A glutamate stands out from a helix in the middle of this binding site, with a proline one turn away and a β-strand running alongside. The site belongs to a DUF59 domain-containing protein from a Candidatus Woesearchaeota archaeon, and the binder is an antibody Fv.

Target: MISKKELIEIFEDVIDPEINIDIWTMGLIYDYKIEKDRVWIKMTFTTPTCPFGPELIEEIKSKVLNKGLEFCDIDITFEPPWKPSEDLKEMLGIVD

Starting design: VH: EVQLVQSGAEVKEPGSSVKVSCKASGGALRTLTLSWVRQAPGQGLEWMGVIDSASGITNYAQKFQGRVTITADESTTTVYMELSSLRSDDTALYYCARAFLFKMDGRWIVDLRGPWGQGTLVTVSS VL: AIRMTQSPSSLSASVGDRVTITCRASQSVEYYLNWYQQKPGKAPKVLIYGVDYLQSGVPSRFSGSGSGTDFTLTISRLQPEDFATYYCQQSRDLQVSFGGGTKVEIK

Co-folded model of the target and the binder:
């Protein structure tokens, strides 16, 4: 069974290649559930047309399964659409 | 890097079944999604189905539903495609290929990027 | 399943030519559209995924464009190794389908 801390560390190791910031800090992870032999993850991308999406999904699955779990289920959603948090906007220098 | 090596050519009689294997190396099978695509002589590509190797969940093209079965054996790092009730128009080169399978807003997406196996020729005698 | 119609079915071209291949879907496939190259006796290989993203190692003379139902593969300066058959493929849902292919031949 993976711990919450271990799962978040996995997310912090996965970098969005367009923005070069990890998917946890970006707020791309909307929800997750940890069970004995599986993890479920609900997440998004910055746009529906993200070309790196499939590769990011496979990177997450690989890292989770390498912790010894049998399954890693990833659901992608764009509802709600992703928006950067105020903290992320400051980090990136974004001015609305 | 993942490599896919398929079983050898087969000659089958009408009405019989064929089981083609696709052995994965350079990665763990449980992290792979594999798809099967065939190509009849002189024809285009025809998708047959996909398997998520970890879960064993499959989806088949409507044309082959009821005749095709795709299975995975993690102990041998091998995926199998079995096509039953063979007929002469099933003569084709059968490929396995690495795919990506993910769920997006309740909809499953198959992104078939490869690599591909070398192909297995199945000939159904008339 | 979503029907994919490729045009032309074949074309003849010379080295250095600009080649354009089109693919039309019977309903919107959004951006879930890939292009493949297949040489005789070889398995297909992906050139472009997600309409316009080049697979690693694919030369920049290949480009893709379009959205929804109408898509284009362009080879800006045809090279000898580019004589092959090209396929589009949609994967908007689990009923994957390919276009009929476009054979690019030496003129």
């Amino acid at each position: 069974m993976i711990s919450k801390k271990e799962l978040i560390e996995i997310f912090e190791d996965v970098i969005d290649p367009e923005i070069n910031i990890d998917i946890w800090t970006m707020g791309l992870i909307y929800d997750y559930k940890i069970e004995k032999d599986r993890v479920w993850i609900k997440m998004t991308f910055t746009t529906p047309t993200c070309p790196f999406g499939p590769e990011l999904i496979e990177e997450i699955k690989s890292k989770v399964l390498n912790k010894g779990l049998e399954f890693c289920d990833i659901d992608i959603t764009f509802e709600p659409p992703w928006k950067p948090s105020e903290d992320l906007k400051e980090m990136l220098g974004i001015v609305d | 890097e993942v490599q896919l090596v398929q079983s050898g050519a087969e000659v089958k009689e009408p009405g019989s079944s064929v089981k083609v294997s696709c052995k994965a190396s350079g990665g763990a099978l449980r992290t792979l999604t594999l798809s099967w695509v065939r190509q009849a002589p002189g024809q285009g590509l025809e998708w047959m189905g996909v398997i998520d190797s970890a879960s064993g969940i499959t989806n088949y093209a409507q044309k082959f539903q009821g005749r095709v079965t795709i299975t995975a054996d993690e102990s041998t790092t091998t995926v199998y495609m079995e096509l039953s009730s063979l007929r002469s128009d099933d003569t084709a080169l059968y490929y396995c290929a690495r795919a990506f399978l993910f769920k997006m807003d309740g909809r499953w997406i198959v992104d078939l990027r490869g690599p591909w196996g070398q192909g297995t020729l199945v000939t159904v005698s008339s | 399943a979503i029907r994919m119609t490729q045009s032309p079915s074949s074309l003849s071209a010379s080295v250095g030519d600009r080649v354009t291949i089109t693919c039309r879907a019977s309903q919107s496939v959004e951006y879930y559209l890939n292009w493949y190259q297949q040489k005789p006796g070889k398995a297909p290989k992906v050139l472009i995924y997600g309409v316009d993203y080049l697979q690693s190692g694919v030369p920049s003379r290949f480009s893709g464009s379009g959205s929804g139902t109408d898509f284009t593969l362009t080879i800006s300066r045809l090279q000898p190794e580019d004589f092959a058959t090209y396929y589009c493929q949609q994967s908007r849902d689990l009923q994957v389908s390919f276009g009929g292919g476009t054979k690019v031949e030496i003129k």

All structures and binding effects here are computed, not measured. Binder residues are marked HC (heavy chain) or LC (light chain), numbered sequentially along each chain; unmarked residues are the target's.

The glutamate is E58. At the start, HC F100 and HC F102 of CDR-H3 rest on its helix, while HC K103 to HC D105 follow the strand at I76. HC R30 reaches L65, and light-chain tyrosines cover T49 and P51. Each trial is compared with the best design so far, called the reference.

## Trial 1: HC F102->Y

Let's begin with HC F102->Y, which leaves predicted binding about the same. Either ring lies against P54 and I57, and the added hydroxyl finds no partner. Nearby, HC D105 loses its hydrogen bond to the F78 backbone. The reference stays.

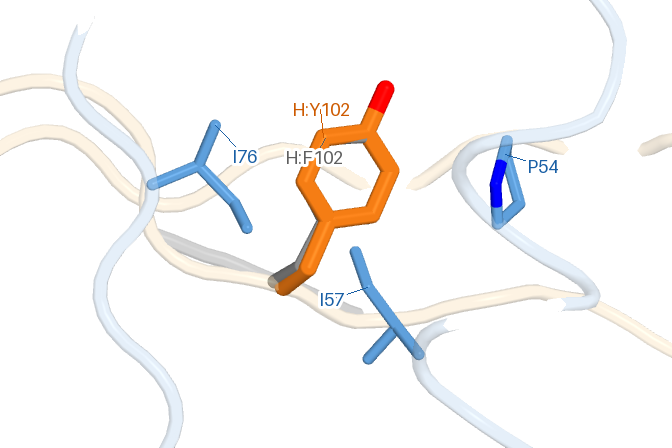
HC F102->Y beside P54, I57 and I76, with the old side chain gray, the new one orange and target residues blue. Each close-up shows one of several predicted models, with close polar atoms joined by dashes; a bond that most other predictions lack is treated as absent in the text.

## Trial 2: LC V29->I

The predicted outcome for LC V29->I is a wash. Neither side chain at this CDR-L1 position keeps contact with the target, so the extra carbon has nothing there to act on. The change is dropped.

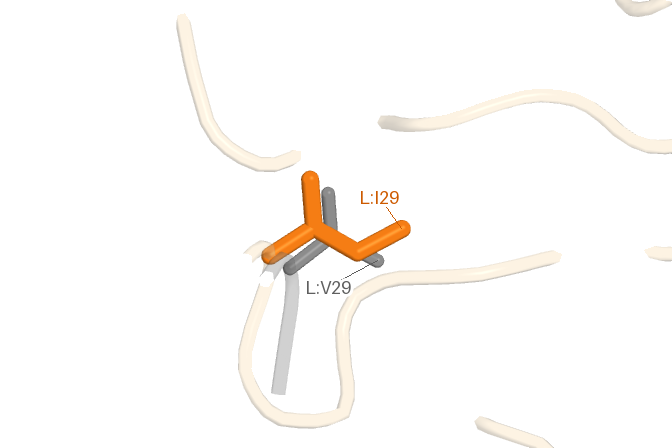
LC V29->I, with no target residue close enough to be drawn.

## Trial 3: HC S55->L

With HC S55->L, the target is predicted to bind about as tightly as before. In CDR-H2, serine grazes F71, and leucine only skims K61 and F71 to D73. Contacts appear elsewhere, including a salt bridge from HC D52 to K61, but bring no net benefit. Serine stays.

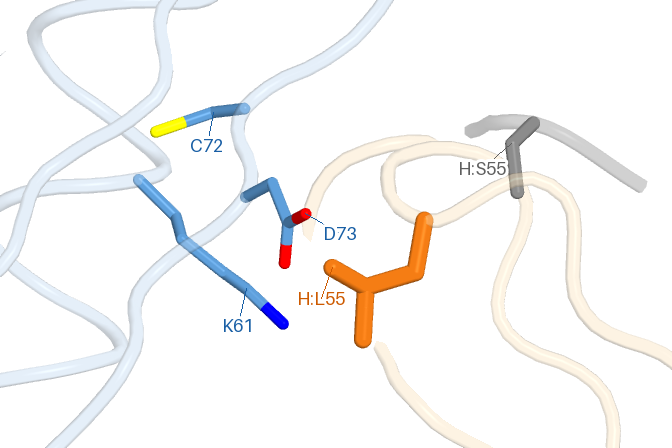
HC S55->L near K61, C72 and D73, with the old binder laid onto the new pose.

## Trial 4: HC F102->H + LC Y53->K

Following HC F102->H + LC Y53->K, predicted binding is far worse. The original rings cover P54, I57 and P51, but the variant cannot be placed reliably, so its contacts are unknown. More polar side chains may suit these nonpolar surfaces poorly, though neither change is tested alone. Both are discarded.

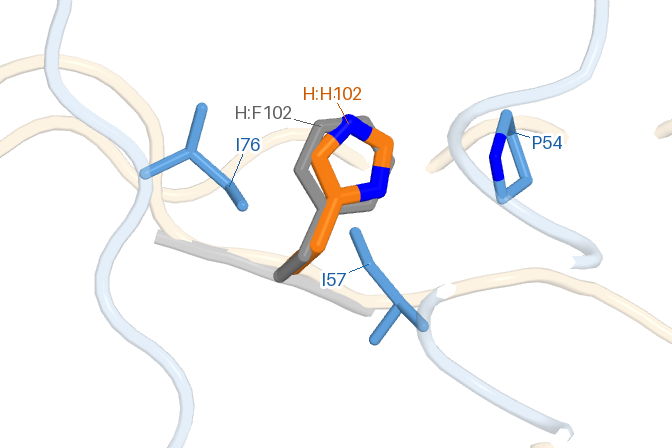
HC F102->H with P54, I57 and I76.

## Trial 5: HC T31->A + HC R98->H

Once HC T31->A + HC R98->H is made, the modelled interaction is strengthened. In CDR-H1, threonine only brushes E58 and L65, whereas the smaller alanine settles against S62. At the base of CDR-H3, histidine hydrogen-bonds to E58, which arginine hardly reaches.

CDR-H2 engages too: HC D52 forms a salt bridge with K61, and HC A54 leans on K61 and pairs its backbone with C72. A closer fit along the helix may explain the gain, which belongs to the pair. This becomes the reference.

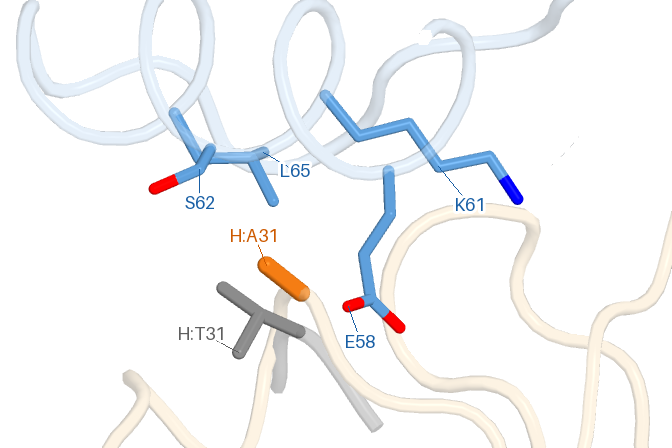
HC T31->A among E58, K61, S62 and L65.

## Trial 6: HC L32->N + HC L101->R + LC Y53->L

Under HC L32->N + HC L101->R + LC Y53->L, the predicted interaction is disfavoured. HC position 32 stays at the fringe of E58. HC R101 loses the backbone hydrogen bond that leucine makes to K61, perhaps because two positive side chains repel.

In CDR-L2, LC L53 still covers P51 but gives up tyrosine's packing and hydrogen bonds at T49. HC A54 also lets go of K61 and C72. No single cause stands out, and none of the changes is kept.

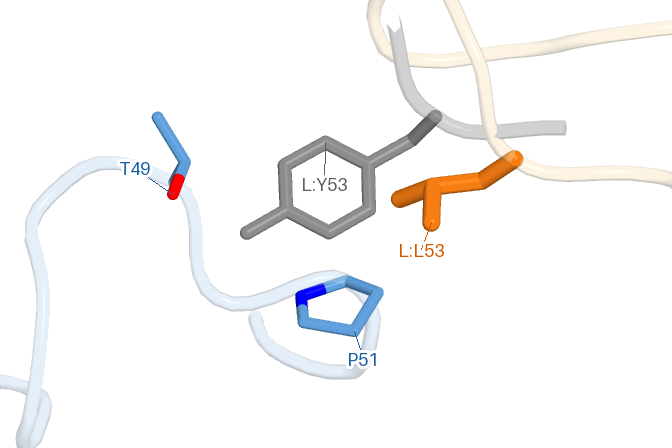
LC Y53->L next to T49 and P51.

## Trial 7: HC K103->V

Now consider HC K103->V, which is predicted to hurt binding. Its backbone still pairs with I76, but HC A54 loses K61 and C72, and HC L101 loses K61. Valine is short and branches close to the backbone, which may alter how the loop sits. Lysine stays.

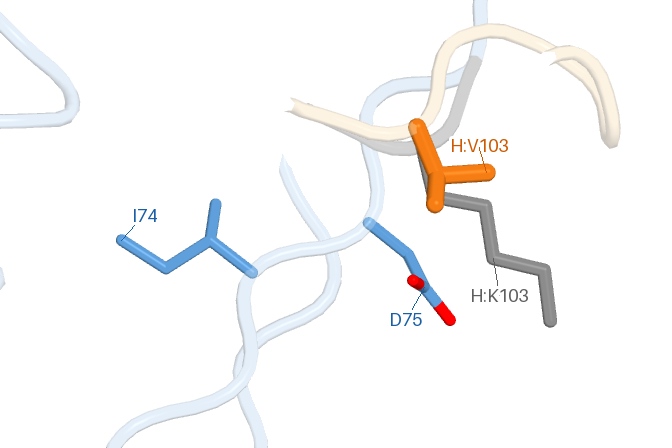
HC K103->V beside I74 and D75.

## Trial 8: HC H98->N

For HC H98->N, the computed outcome is a large loss. Histidine hydrogen-bonds to E58, whereas asparagine makes no lasting target contact, and HC R30 slips off the L65 side chain. Asparagine can donate hydrogen bonds, but it is probably too short to reach this carboxylate. The reference holds.

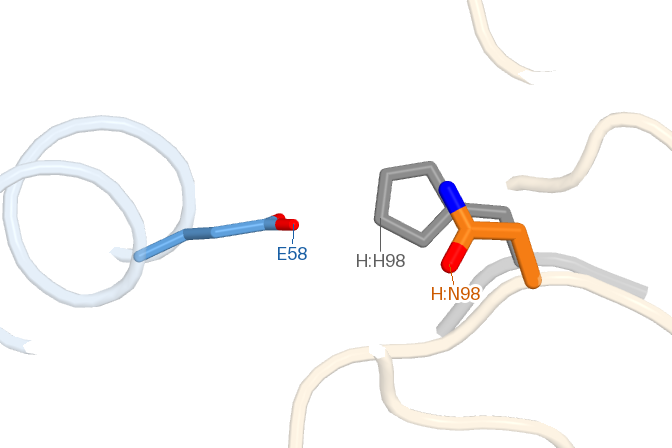
HC H98->N with E58.

## Trial 9: HC A31->G + HC F100->W

With HC A31->G + HC F100->W, the Fv is predicted to bind more loosely. Glycine lacks the methyl group that meets S62. Tryptophan adds hydrogen bonds to E58 and the P54 backbone but gives up phenylalanine's contact with E55, and HC F102 leaves P54. The lost packing may outweigh the new bonds, though either change could be responsible. Neither is kept.

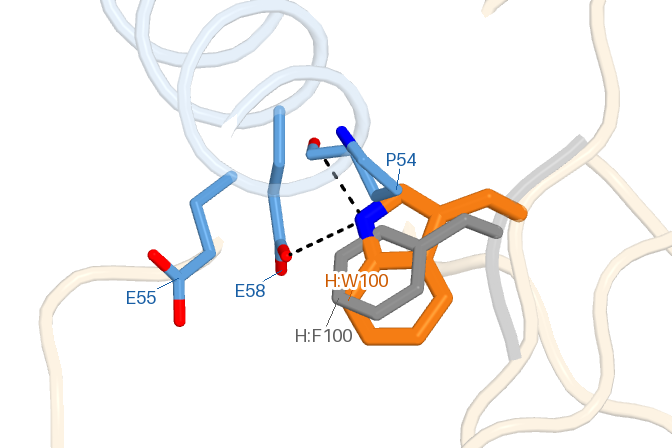
HC F100->W against P54, E55 and E58.

## Trial 10: LC Y49->K

After LC Y49->K, the target is expected to be bound less well. This framework tyrosine rests on P51, a favourable pairing of aromatic ring and proline, while the flexible lysine finds no stable contact. HC A54 and HC L101 also lose their hold around K61, and a salt bridge from HC R113 to E55 does not compensate. Tyrosine stays.

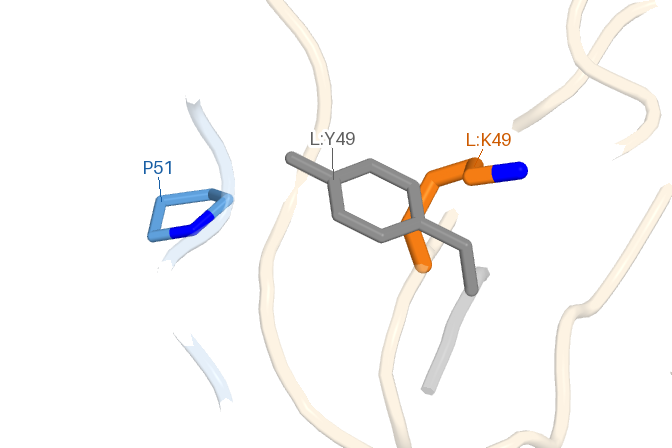
LC Y49->K near P51.

## Trial 11: HC K103->L

Once HC K103->L is in place, the predicted interaction is stronger. Leucine lies against D75, and its backbone pairs with I74 as well as I76. The backbones of HC D105 and HC G106 gain hydrogen bonds to D75, and HC F102 shifts from P54 to I76.

Leucine reaches farther than valine and is more hydrophobic than lysine, which may help seat the loop along the strand. This is the new reference.

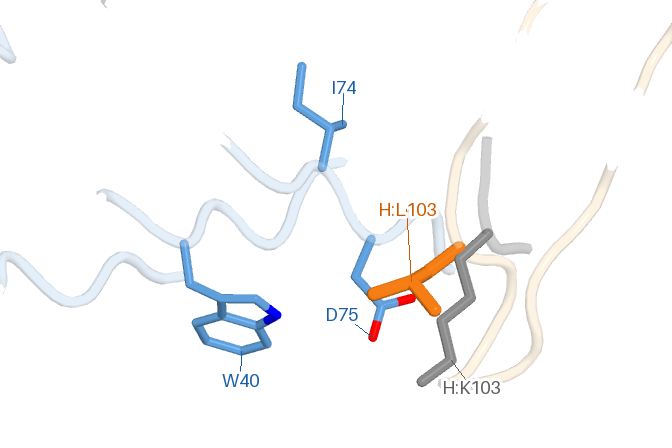
HC K103->L with W40, I74 and D75.

## Trial 12: HC S53->Q + HC H98->R + HC F102->Y

Under HC S53->Q + HC H98->R + HC F102->Y, the modelled interaction is favoured. Glutamine, like serine, only grazes E70 and F71. HC Y102 keeps I57 but loses I76. Arginine returns to HC position 98 and now forms a salt bridge with E58, replacing histidine's hydrogen bond.

That charge pairing is a plausible source of the gain, but it is not isolated. The same arginine hardly reaches E58 in the starting design, so its surroundings seem to matter. All three changes enter the reference.

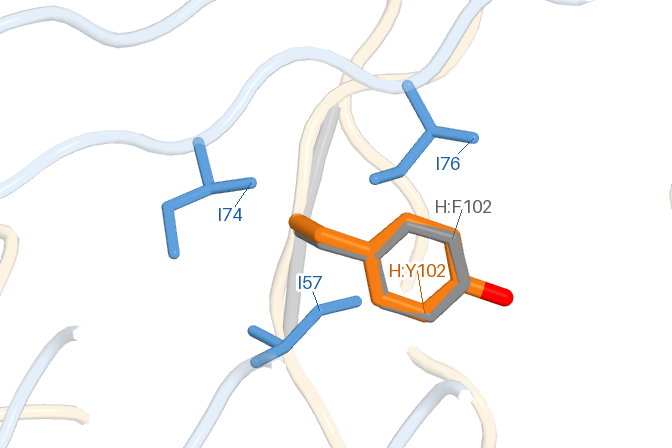
HC F102->Y beside I57, I74 and I76.

## Trial 13: HC A28->N + HC M104->I + HC D105->N

Let's look at HC A28->N + HC M104->I + HC D105->N, which is predicted to hurt binding badly. In CDR-H1, HC N28 gains hydrogen bonds to S62 and N66. However, isoleucine only brushes I76, where the longer methionine covers I76 and F78.

HC N105 loses aspartate's hydrogen bonds to D75, I76 and T77, and HC G106 releases D75. The loop tip seems to peel off the strand, although the blame cannot be divided. The changes are dropped.

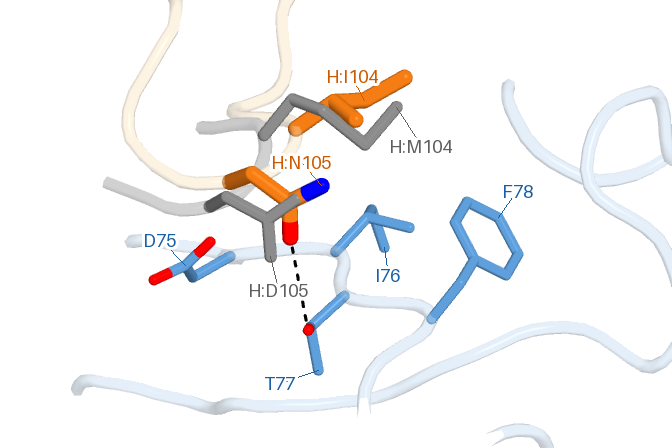
HC M104->I + HC D105->N along D75, I76, T77 and F78.

## Trial 14: HC R98->Y + HC F100->V + HC L103->N

The predicted result of HC R98->Y + HC F100->V + HC L103->N is a large loss. Tyrosine lies against E58 and hydrogen-bonds to it, but cannot form a salt bridge. Valine trades E55 for I57 on the helix. Asparagine keeps the I76 pairing while losing I74 and D75, and CDR-H1 gives up contacts with S62 and L69. With both helix and strand contacts altered, this trial singles out no cause. The reference stands.

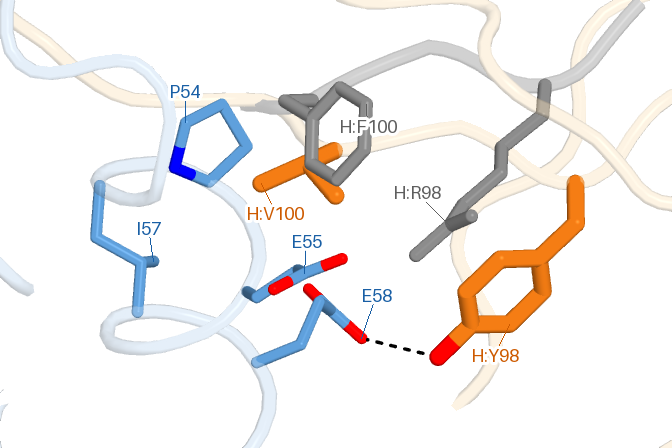
HC R98->Y + HC F100->V around P54, E55, I57 and E58.

## Trial 15: HC L103->N

With HC L103->N alone, the Fv is predicted to bind far more loosely. Asparagine still meets D75 and pairs with I76, but the I74 pairing disappears, as do the backbone bonds from HC D105 and HC G106 to D75.

The side chains have similar shapes, so leucine's hydrophobic character probably matters. This change could by itself account for the loss in trial 14. Leucine stays.

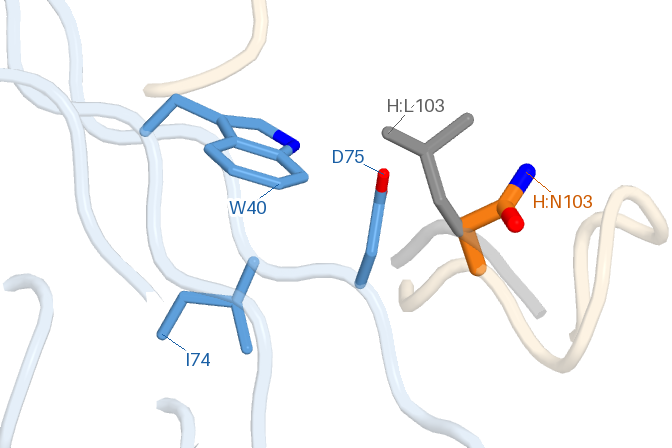
HC L103->N with W40, I74 and D75.

## What this target wants

The best design comes from trial 12 and is predicted to bind far better than the start, with a confidently modelled interface. Its net changes are HC T31->A + HC S53->Q + HC F102->Y + HC K103->L.

Final design: VH: EVQLVQSGAEVKEPGSSVKVSCKASGGALRALTLSWVRQAPGQGLEWMGVIDQASGITNYAQKFQGRVTITADESTTTVYMELSSLRSDDTALYYCARAFLYLMDGRWIVDLRGPWGQGTLVTVSS VL: AIRMTQSPSSLSASVGDRVTITCRASQSVEYYLNWYQQKPGKAPKVLIYGVDYLQSGVPSRFSGSGSGTDFTLTISRLQPEDFATYYCQQSRDLQVSFGGGTKVEIK

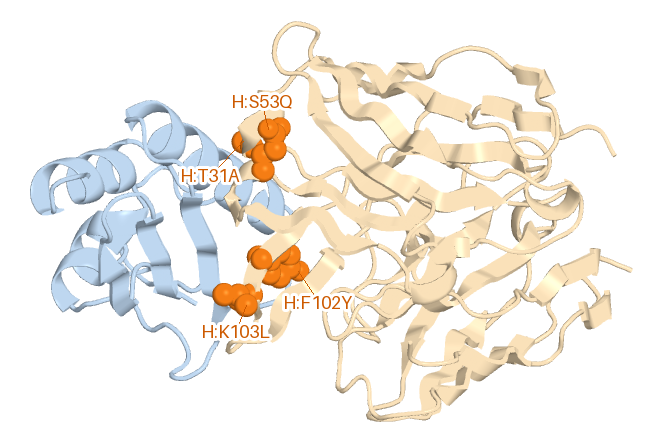
The final complex, target pale blue and binder pale orange, with side chains that differ from the start as orange spheres.

The predictions favour a CDR-H3 that holds both the strand and the helix. Along I74 to F78, they favour backbone pairing supported by hydrophobic leucine at HC 103, with methionine and aspartate retained at HC 104 and HC 105.

On the helix, they favour a hydrogen-bond donor at HC 98 long enough to reach E58, with positively charged arginine in the best design. Phenylalanine at HC 100 and phenylalanine or tyrosine at HC 102 cover the surface around P54 and I57. Alanine at HC 31 fits against S62, HC D52 pairs with K61, and the light chain does best with its tyrosines at LC 49 and LC 53.

The predictions argue against asparagine at HC 98, valine or asparagine at HC 103, and lysine at LC 49. They offer little for the larger side chains tried at LC 29 and HC 55, or for new hydrogen bonds that come at the cost of established contacts.